# Side-chain replacements in a minibinder for FliJ

The target is the flagellar protein FliJ from Flexistipes.

Target sequence: MDLSQLETEINKMKADTLSMYGNKIDMTRQYIKKEERLIKRKEKILSRINSKLEGKVKRKEKKILKKLQEKLQTDIQNHKNQYEKLQKLENKFIDEYKEQREALGLYNHSFVDKYFNKDS

Starting binder sequence: MKKKKKRRRRGRIEFREGLLRRINESDLDDKEIKKVARKVRRLLVKAVSSGKISKKDAKVYFKIILIIL

Co-folded model of the target and the binder:
């Protein structure tokens, strides 16, 4: 009986399981960063449109700018809603990661809290 | 021959809105933005030459695109 080989396989399974849950958190953080960039860009464009509309603008140009303004306002709100959903999902995956660590005998969560709070 | 595809007969409006959406949603750096602006200007010139839009409308559309970039 090779108990050393069995222990090695168990430790590999533990590492693979934790890596899978960690990857879920990292992917969610990447989506959060993408939504944040889109919000910032679209808010910058909206600010430019608002500034143009405060000045004198020809009727045809004004109509197009108003249509874009409405679209950007809707887009920004949708991005903000998605950002909030992703933040909740990130928290859910962090909780699941902690549950998996506890199932594997790792009850100290200070590393997880520091690692994912310091990232970015 | 693509007889069964739905036709976007309002192509000038849908072309402009689709292009603006792509620019608006992409994560482009400054060099890529300048390349897109040149391509859009060329497309607008071509649309004027083919009679699809007026020169006056093309100037308005290009001004709007510069705001978005």
């Amino acid at each position: 009986m090779d108990l050393s080989q069995l222990e090695t396989e168990i430790n590999k399974m533990k590492a693979d399981t934790l890596s899978m849950y960690g990857n879920k958190i990292d992917m969610t953080r990447q989506y959060i960063k993408k939504e944040e960039r889109l919000i910032k860009r679209k808010e910058k464009i909206l600010s430019r449109i608002n500034s143009k509309l405060e000045g004198k603008v020809k009727r045809k140009e004004k109509k197009i700018l108003k249509k874009l303004q409405e679209k950007l306002q809707t887009d920004i709100q949708n991005h903000k809603n998605q950002y909030e959903k992703l933040q909740k999902l990130e928290n859910k995956f962090i909780d699941e990661y902690k549950e998996q660590r506890e199932a594997l005998g790792l009850y100290n969560h200070s590393f997880v809290d520091k690692y994912f709070n310091k990232d970015s | 021959m693509k007889k069964k595809k739905k036709r976007r007969r309002r192509g000038r409006i849908e072309f402009r809105e689709g292009l603006l959406r792509r620019i608006n949603e992409s994560d482009l750096d400054d060099k890529e933005i300048k390349k897109v602006a040149r391509k859009v200007r060329r497309l607008l010139v071509k649309a004027v030459s083919s009679g699809k839009i007026s020169k006056k409308d093309a100037k308005v559309y290009f001004k709007i695109i510069l705001i978005i970039l």

All structures and binding effects described here are computed rather than measured, and they may be mistaken.

## 1. Binder position 63

The first variant has arginine in place of Lys63, in the binder's third helix, and is predicted to be neutral. The replacement preserves the positive charge, and neither version can be placed on the target with confidence, so there are no reliable contacts to compare. The starting sequence remains the working design.

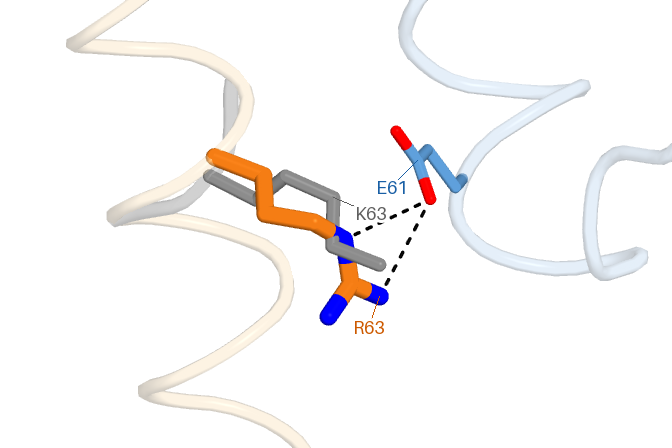
Arginine in place of binder Lys63 near target Glu61, with the old side chain in gray, the new one in orange and target residues in blue. Here and below, any dashes link polar atoms that lie close in one sampled model; the text goes by what most predictions agree on, which may be fewer bonds.

## 2. Binder positions 28 and 60

With threonine in place of Leu28 and methionine in place of Val60, predicted binding is improved. The binder now takes up a defined position, with Met60, in the third helix, resting against target Lys60, Glu61 and Ile64. Methionine is longer and more flexible than valine, which may let it cover both the isoleucine and the hydrocarbon stems of the charged residues. Thr28, in a loop, has no lasting contact with the target, but could still share the credit. This variant becomes the working design.

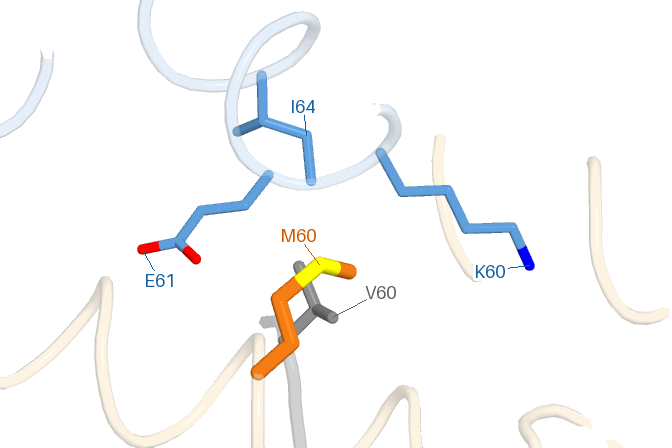
Methionine in place of binder Val60, with target Lys60, Glu61 and Ile64.

## 3. Binder positions 7 and 26

Glutamate in place of Arg7, together with glycine in place of Ser26, is predicted to be strongly beneficial. The contacts do not explain the gain: position 7, in the first helix, has no steady partner in either version, and loop position 26 only grazes target Arg41 in both. Glycine may ease the turn out of the helix, or glutamate may temper a very basic stretch of the binder. Both replacements are carried forward.

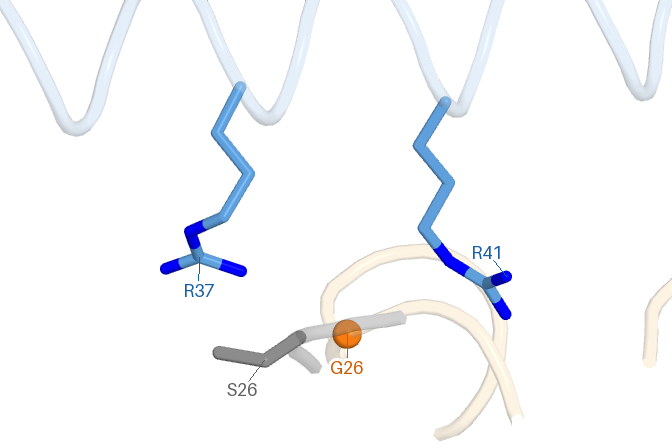
Glycine in place of binder Ser26, with target Arg37 and Arg41.

## 4. Binder position 23

Valine in place of Ile23 is predicted to impair binding severely. Near the end of the binder's first helix, the isoleucine lies against target Ile45 while its backbone hydrogen-bonds to target Arg41. Valine keeps neither contact and meets target Lys42 and Leu72 instead; binder Asp27 also loses a salt bridge to target Lys44. One methyl group appears to matter for seating this helix end, and Ile23 stays.

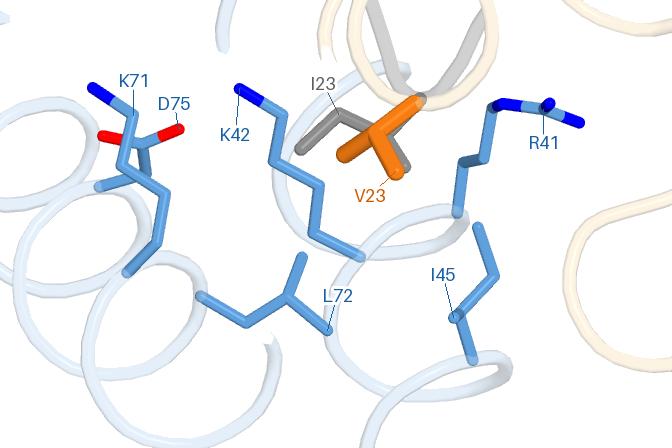
Valine in place of binder Ile23, with target residues including Arg41, Lys42, Ile45 and Leu72.

## 5. Binder positions 22 and 68

A variant with proline in place of Arg22 and leucine in place of Ile68 ranks far lower and is set aside. The original residues, in the first and third helices, both make backbone hydrogen bonds to target Arg41, and Ile68 also contacts target Ile45. The variant has no dependable binding position. Proline may distort the first helix, although leucine's different branching could also be responsible.

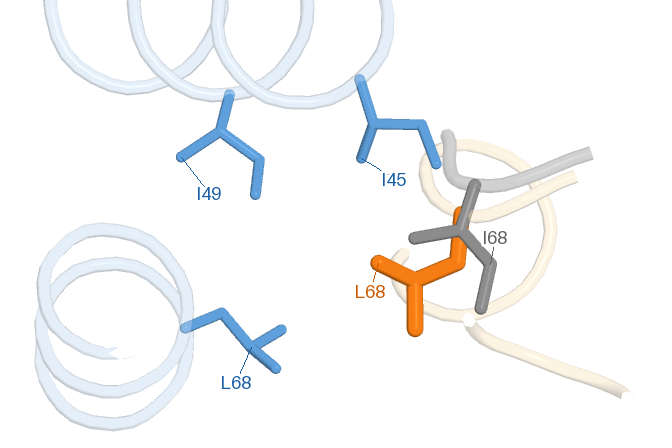
Leucine in place of binder Ile68, with target Ile45, Ile49 and Leu68.

## 6. Binder positions 27 and 67

Threonine in place of Asp27, combined with leucine in place of Ile67, is expected to hurt binding. The loop aspartate forms salt bridges with target Arg41 and Lys44, whereas uncharged threonine merely brushes Arg41. In the third helix, Leu67 retains the backbone hydrogen bond to target Arg48 and the contact with Lys52, but no longer packs against Arg48. Binder Glu25 also loses its backbone bond to Arg41. New contacts from binder Leu19 and Ile23 apparently do not compensate, and neither replacement is kept.

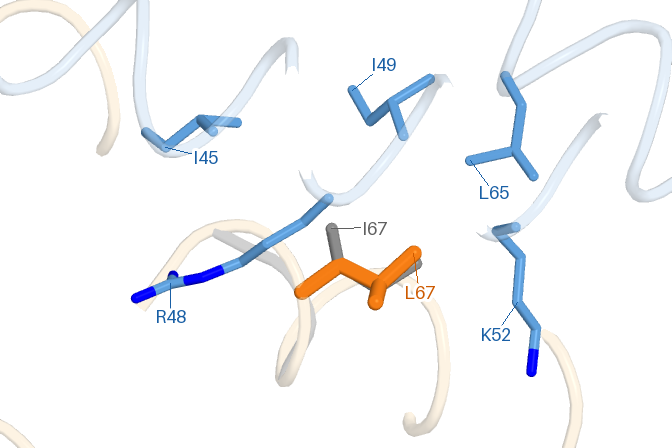
Leucine in place of binder Ile67, with target residues including Arg48 and Lys52.

## 7. Binder position 63

With arginine in place of Lys63, now in the current working design, predicted binding is essentially unchanged. Either side chain forms a salt bridge with target Glu61, so either positive group seems adequate. Binder Asp27 loses its bridge to target Lys44 at no evident cost, suggesting that this pairing alone is dispensable. Lysine is retained.

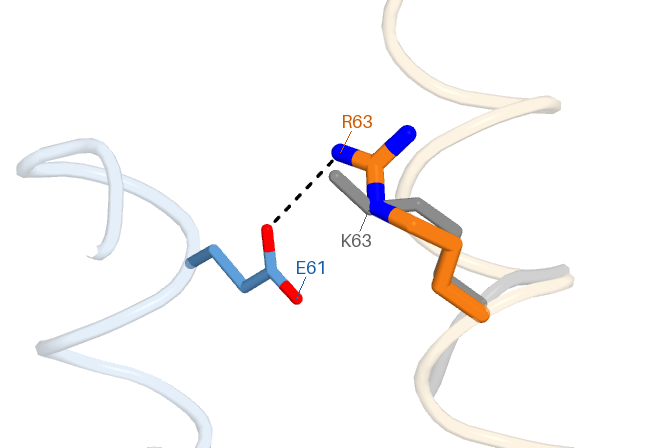
Arginine in place of binder Lys63, with target Glu61.

## 8. Binder positions 27 and 61

This variant has threonine in place of Asp27 and phenylalanine in place of Tyr61, and it is predicted to be deleterious. Either aromatic ring, in the third helix, rests on target Ile64, while threonine again forfeits both salt bridges. Binder Leu20 and Ile23 gain packing contacts, but binder Arg12 approaches the like-charged target Lys60. The missing aspartate, shared with variant 6, is the likelier cause, though it is not tested alone. The working design stands.

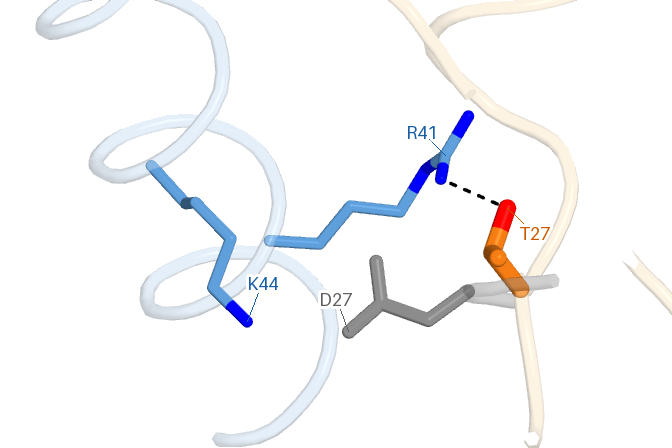
Threonine in place of binder Asp27, with target Arg41 and Lys44.

## 9. Binder positions 25 and 67

Predicted binding is sharply reduced by leucine in place of Glu25 together with leucine in place of Ile67. Loop residue 25 gives up its backbone hydrogen bond to target Arg41 and has no steady contact left, while Leu67 again stops packing against target Arg48. The lost hydrogen bond belongs to the backbone, so the glutamate side chain may act indirectly, by shaping the loop or favoring its basic surroundings. Both replacements are dropped.

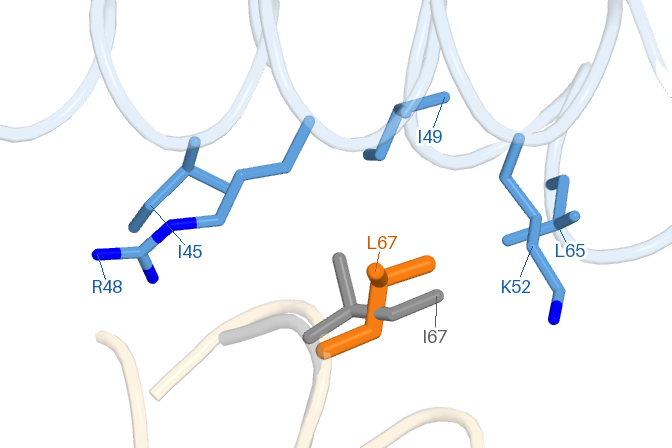
Leucine in place of binder Ile67, with target Ile45, Arg48, Ile49, Lys52 and Leu65.

## 10. Binder position 24

Glycine in place of Asn24 ranks lower than the working design. At the end of the first helix, the asparagine hydrogen-bonds to target Lys42; glycine only skims Leu38, Arg41, Lys42 and Ile45. Binder residues 22, 23 and 25 all lose their backbone bonds to target Arg41, although binder Leu20 gains some packing. Asparagine, which is retained, probably helps hold the whole segment in position, something that flexible glycine is poorly suited to do.

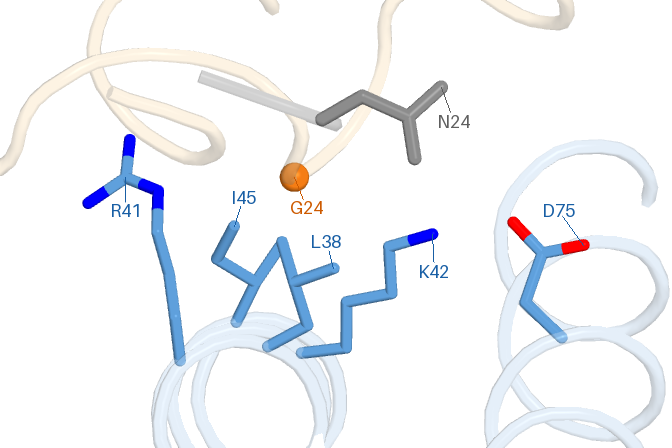
Glycine in place of binder Asn24, with target residues including Leu38, Arg41, Lys42 and Ile45.

## 11. Binder positions 23 and 64

Tyrosine in place of Ile23, with glutamate in place of Ile64, is predicted to be highly deleterious. In the working design, Ile23 contacts target Ile45, and the binder's Ile64, in the third helix, lies against target Glu61, Ile64 and Leu65. The variant cannot be positioned reliably and is discarded. Tyrosine may be too bulky, while glutamate would bring a charge onto a hydrophobic patch beside another acid; either could suffice.

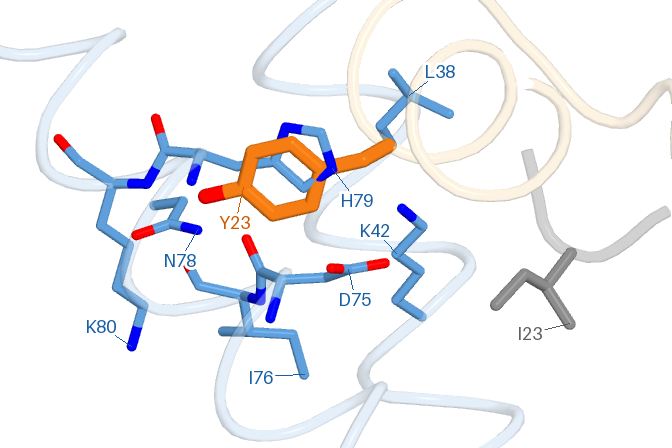
Tyrosine in place of binder Ile23, with the variant laid onto the earlier design's pose and target residues including Leu38, Lys42 and Asp75.

## 12. Binder position 60

Tryptophan in place of Met60 is expected to hurt binding badly. Methionine fits against target Lys60, Glu61 and Ile64, but with tryptophan the placement of the whole binder becomes uncertain. Since the valine-bearing designs are also poorly placed, the site may need reach and flexibility, which neither a short branch nor a rigid double ring provides. Methionine stays.

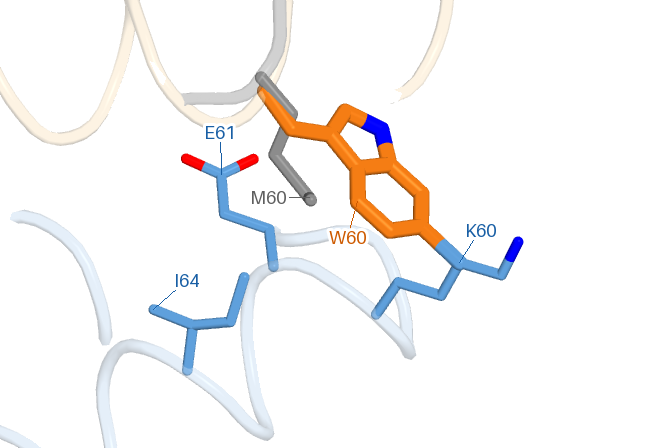
Tryptophan in place of binder Met60, with target Lys60, Glu61 and Ile64.

## 13. Binder positions 27 and 67

With lysine in place of Asp27 and valine in place of Ile67, predicted binding is reduced. Val67 preserves the isoleucine's contacts with target Arg48 and Lys52. Lys27, however, cannot pair with target Arg41 or Lys44 and lies against Arg37 instead. The Glu25 backbone bond to target Arg41 and the Lys63 bridge to target Glu61 also disappear. Charge reversal beside a basic surface is the more plausible cause, and the variant is not adopted.

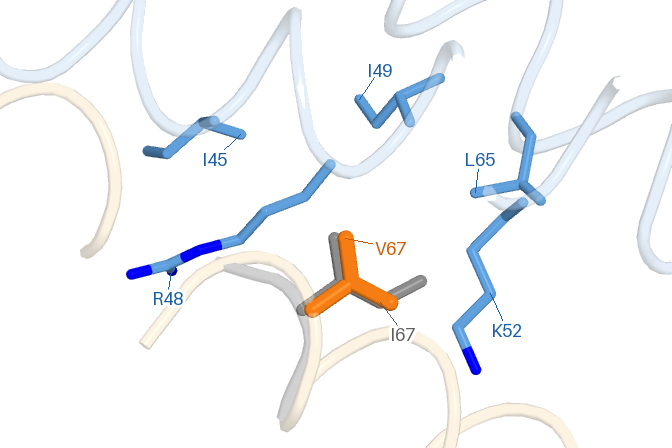
Valine in place of binder Ile67, with target residues including Arg48 and Lys52.

## 14. Binder position 16

Isoleucine in place of Arg16, in the first helix, ranks much lower. Locally the exchange looks attractive, removing a positive charge near target Lys67 and adding a hydrophobic contact with target Leu68. Yet the binder shifts: its Leu20 leaves target Lys71, and its Arg22 and Ile23 lose their backbone bonds to target Arg41. The rearrangement seems to cost more than the new contact returns, so arginine remains.

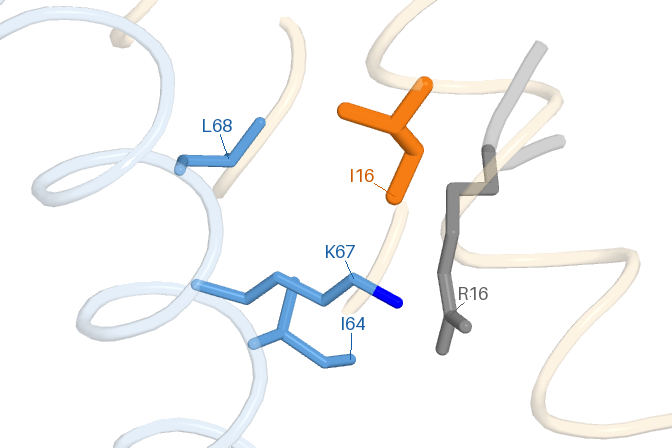
Isoleucine in place of binder Arg16, with target Ile64, Lys67 and Leu68.

## 15. Binder position 22

Aspartate in place of Arg22 is predicted to impair binding greatly. An acid might seem a natural partner for target Arg41, but the existing hydrogen bond comes from the binder's backbone, and the variant has no well-defined position on the target. Aspartate, like the proline of variant 5, is less favorable in a helix than arginine and may unsettle that backbone. The replacement is not kept.

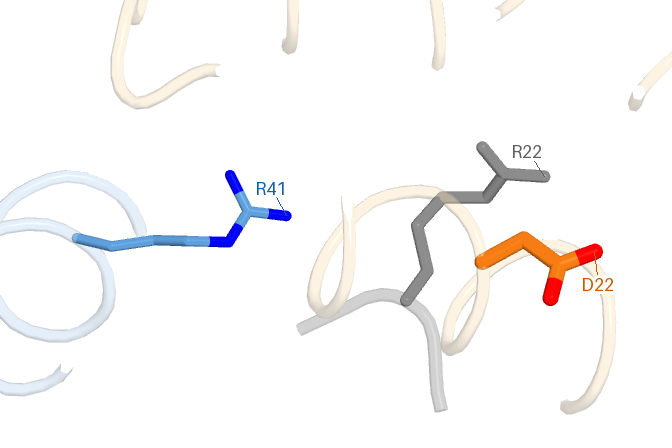
Aspartate in place of binder Arg22, with the variant laid onto the earlier design's pose beside target Arg41.

## 16. Binder positions 26 and 68

Alanine in place of Gly26, paired with methionine in place of Ile68, brings a large reduction in predicted binding. Ala26 gains a backbone hydrogen bond to target Arg41, while Met68 loses one and touches target Leu68 as well as Ile45. The binder moves, breaking the bonds from its residues 22 and 25 to Arg41 and the contact of its Leu20 with target Lys71. A stiffer loop or the longer side chain could drive the shift. Neither is carried forward.

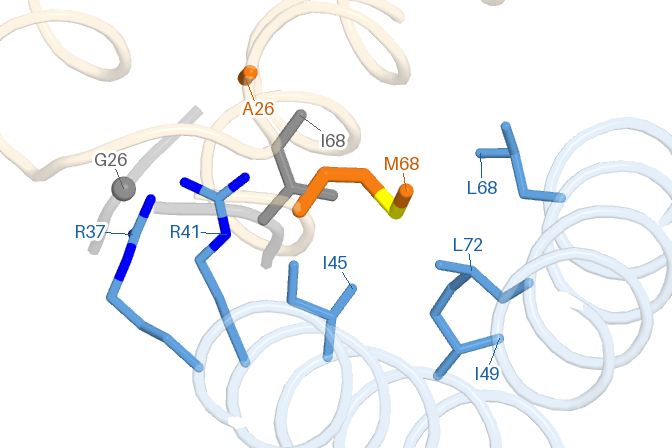
Methionine in place of binder Ile68 and alanine in place of Gly26, with target residues including Arg41, Ile45 and Leu68.

## 17. Binder position 69

Aspartate in place of Leu69, the binder's C-terminal residue, is predicted to be strongly deleterious. Leucine makes only glancing contact with target Arg41 and Arg48, yet the variant has no trustworthy binding position despite its complementary charge. The interface contacts offer little explanation; leucine may support the binder's own fold. It stays in the working design.

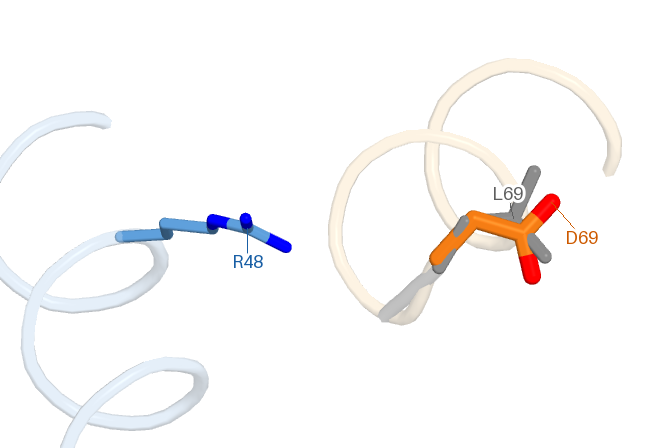
Aspartate in place of binder Leu69, with target Arg48.

## 18. Binder position 68

Valine in place of Ile68 is predicted to improve binding. It keeps both the backbone hydrogen bond to target Arg41 and the contact with target Ile45, and binder Arg16 no longer sits close to the like-charged target Lys67. A compact, beta-branched side chain may seat the helix end more comfortably. That would agree with the leucine and methionine variants, although each carries a second replacement. Valine is adopted.

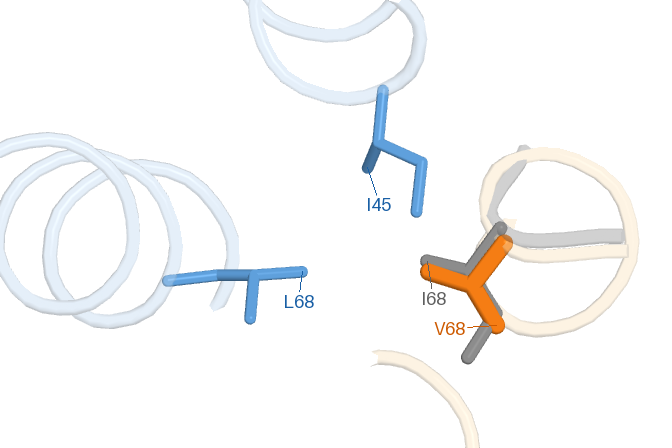
Valine in place of binder Ile68, with target Ile45 and Leu68.

## The resulting design

Variant 18 is the best overall, ranking far higher than the start, with a confidently predicted interface. It carries glutamate in place of Arg7, glycine in place of Ser26, threonine in place of Leu28, methionine in place of Val60 and valine in place of Ile68.

Final binder sequence: MKKKKKERRRGRIEFREGLLRRINEGDTDDKEIKKVARKVRRLLVKAVSSGKISKKDAKMYFKIILIVL

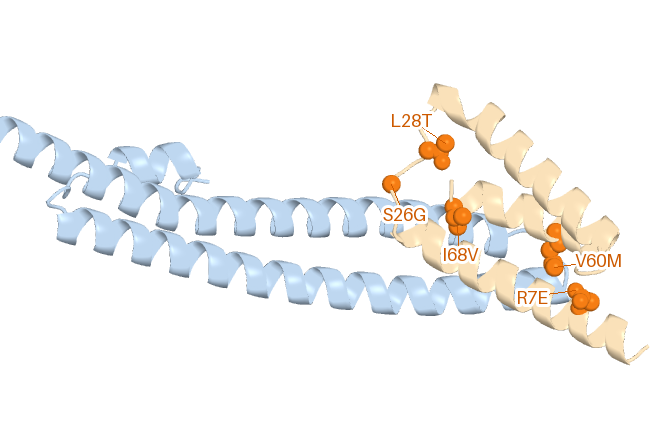
The whole final complex, with the target in pale blue, the binder in pale orange and side chains that differ from the start as orange spheres.

## What this target asks of a binder

The predictions favor a binder that surrounds target Arg41 with backbone hydrogen bonds, here from residues 22, 23, 25 and 68. The preferred setting for these bonds has arginine at 22, asparagine at 24 to engage target Lys42, glutamate at 25, glycine at 26 and leucine at 69. Aspartate at 27 complements target Arg41 and Lys44, while lysine or arginine at 63 pairs with target Glu61.

The modelled hydrophobic contacts call for closely matched sizes: isoleucine at 23 and valine at 68 against target Ile45, flexible methionine at 60 and isoleucine at 64 around target Glu61 and Ile64, and a beta-branched residue at 67 along target Arg48 and Lys52. Binder Leu19 and Leu20 cover target Leu68 and Lys71, and binder Asp57 pairs with target Lys60, though none of these three is varied.

The predictions disfavor shortening residue 23, a bulky ring at 60, glycine at 24 and, with less certainty, removing the acid at 27. They also caution against choosing a side chain for its nearest target neighbor alone: aspartate at 22 or 69 and isoleucine at 16 all look complementary, yet each is predicted to impair binding severely.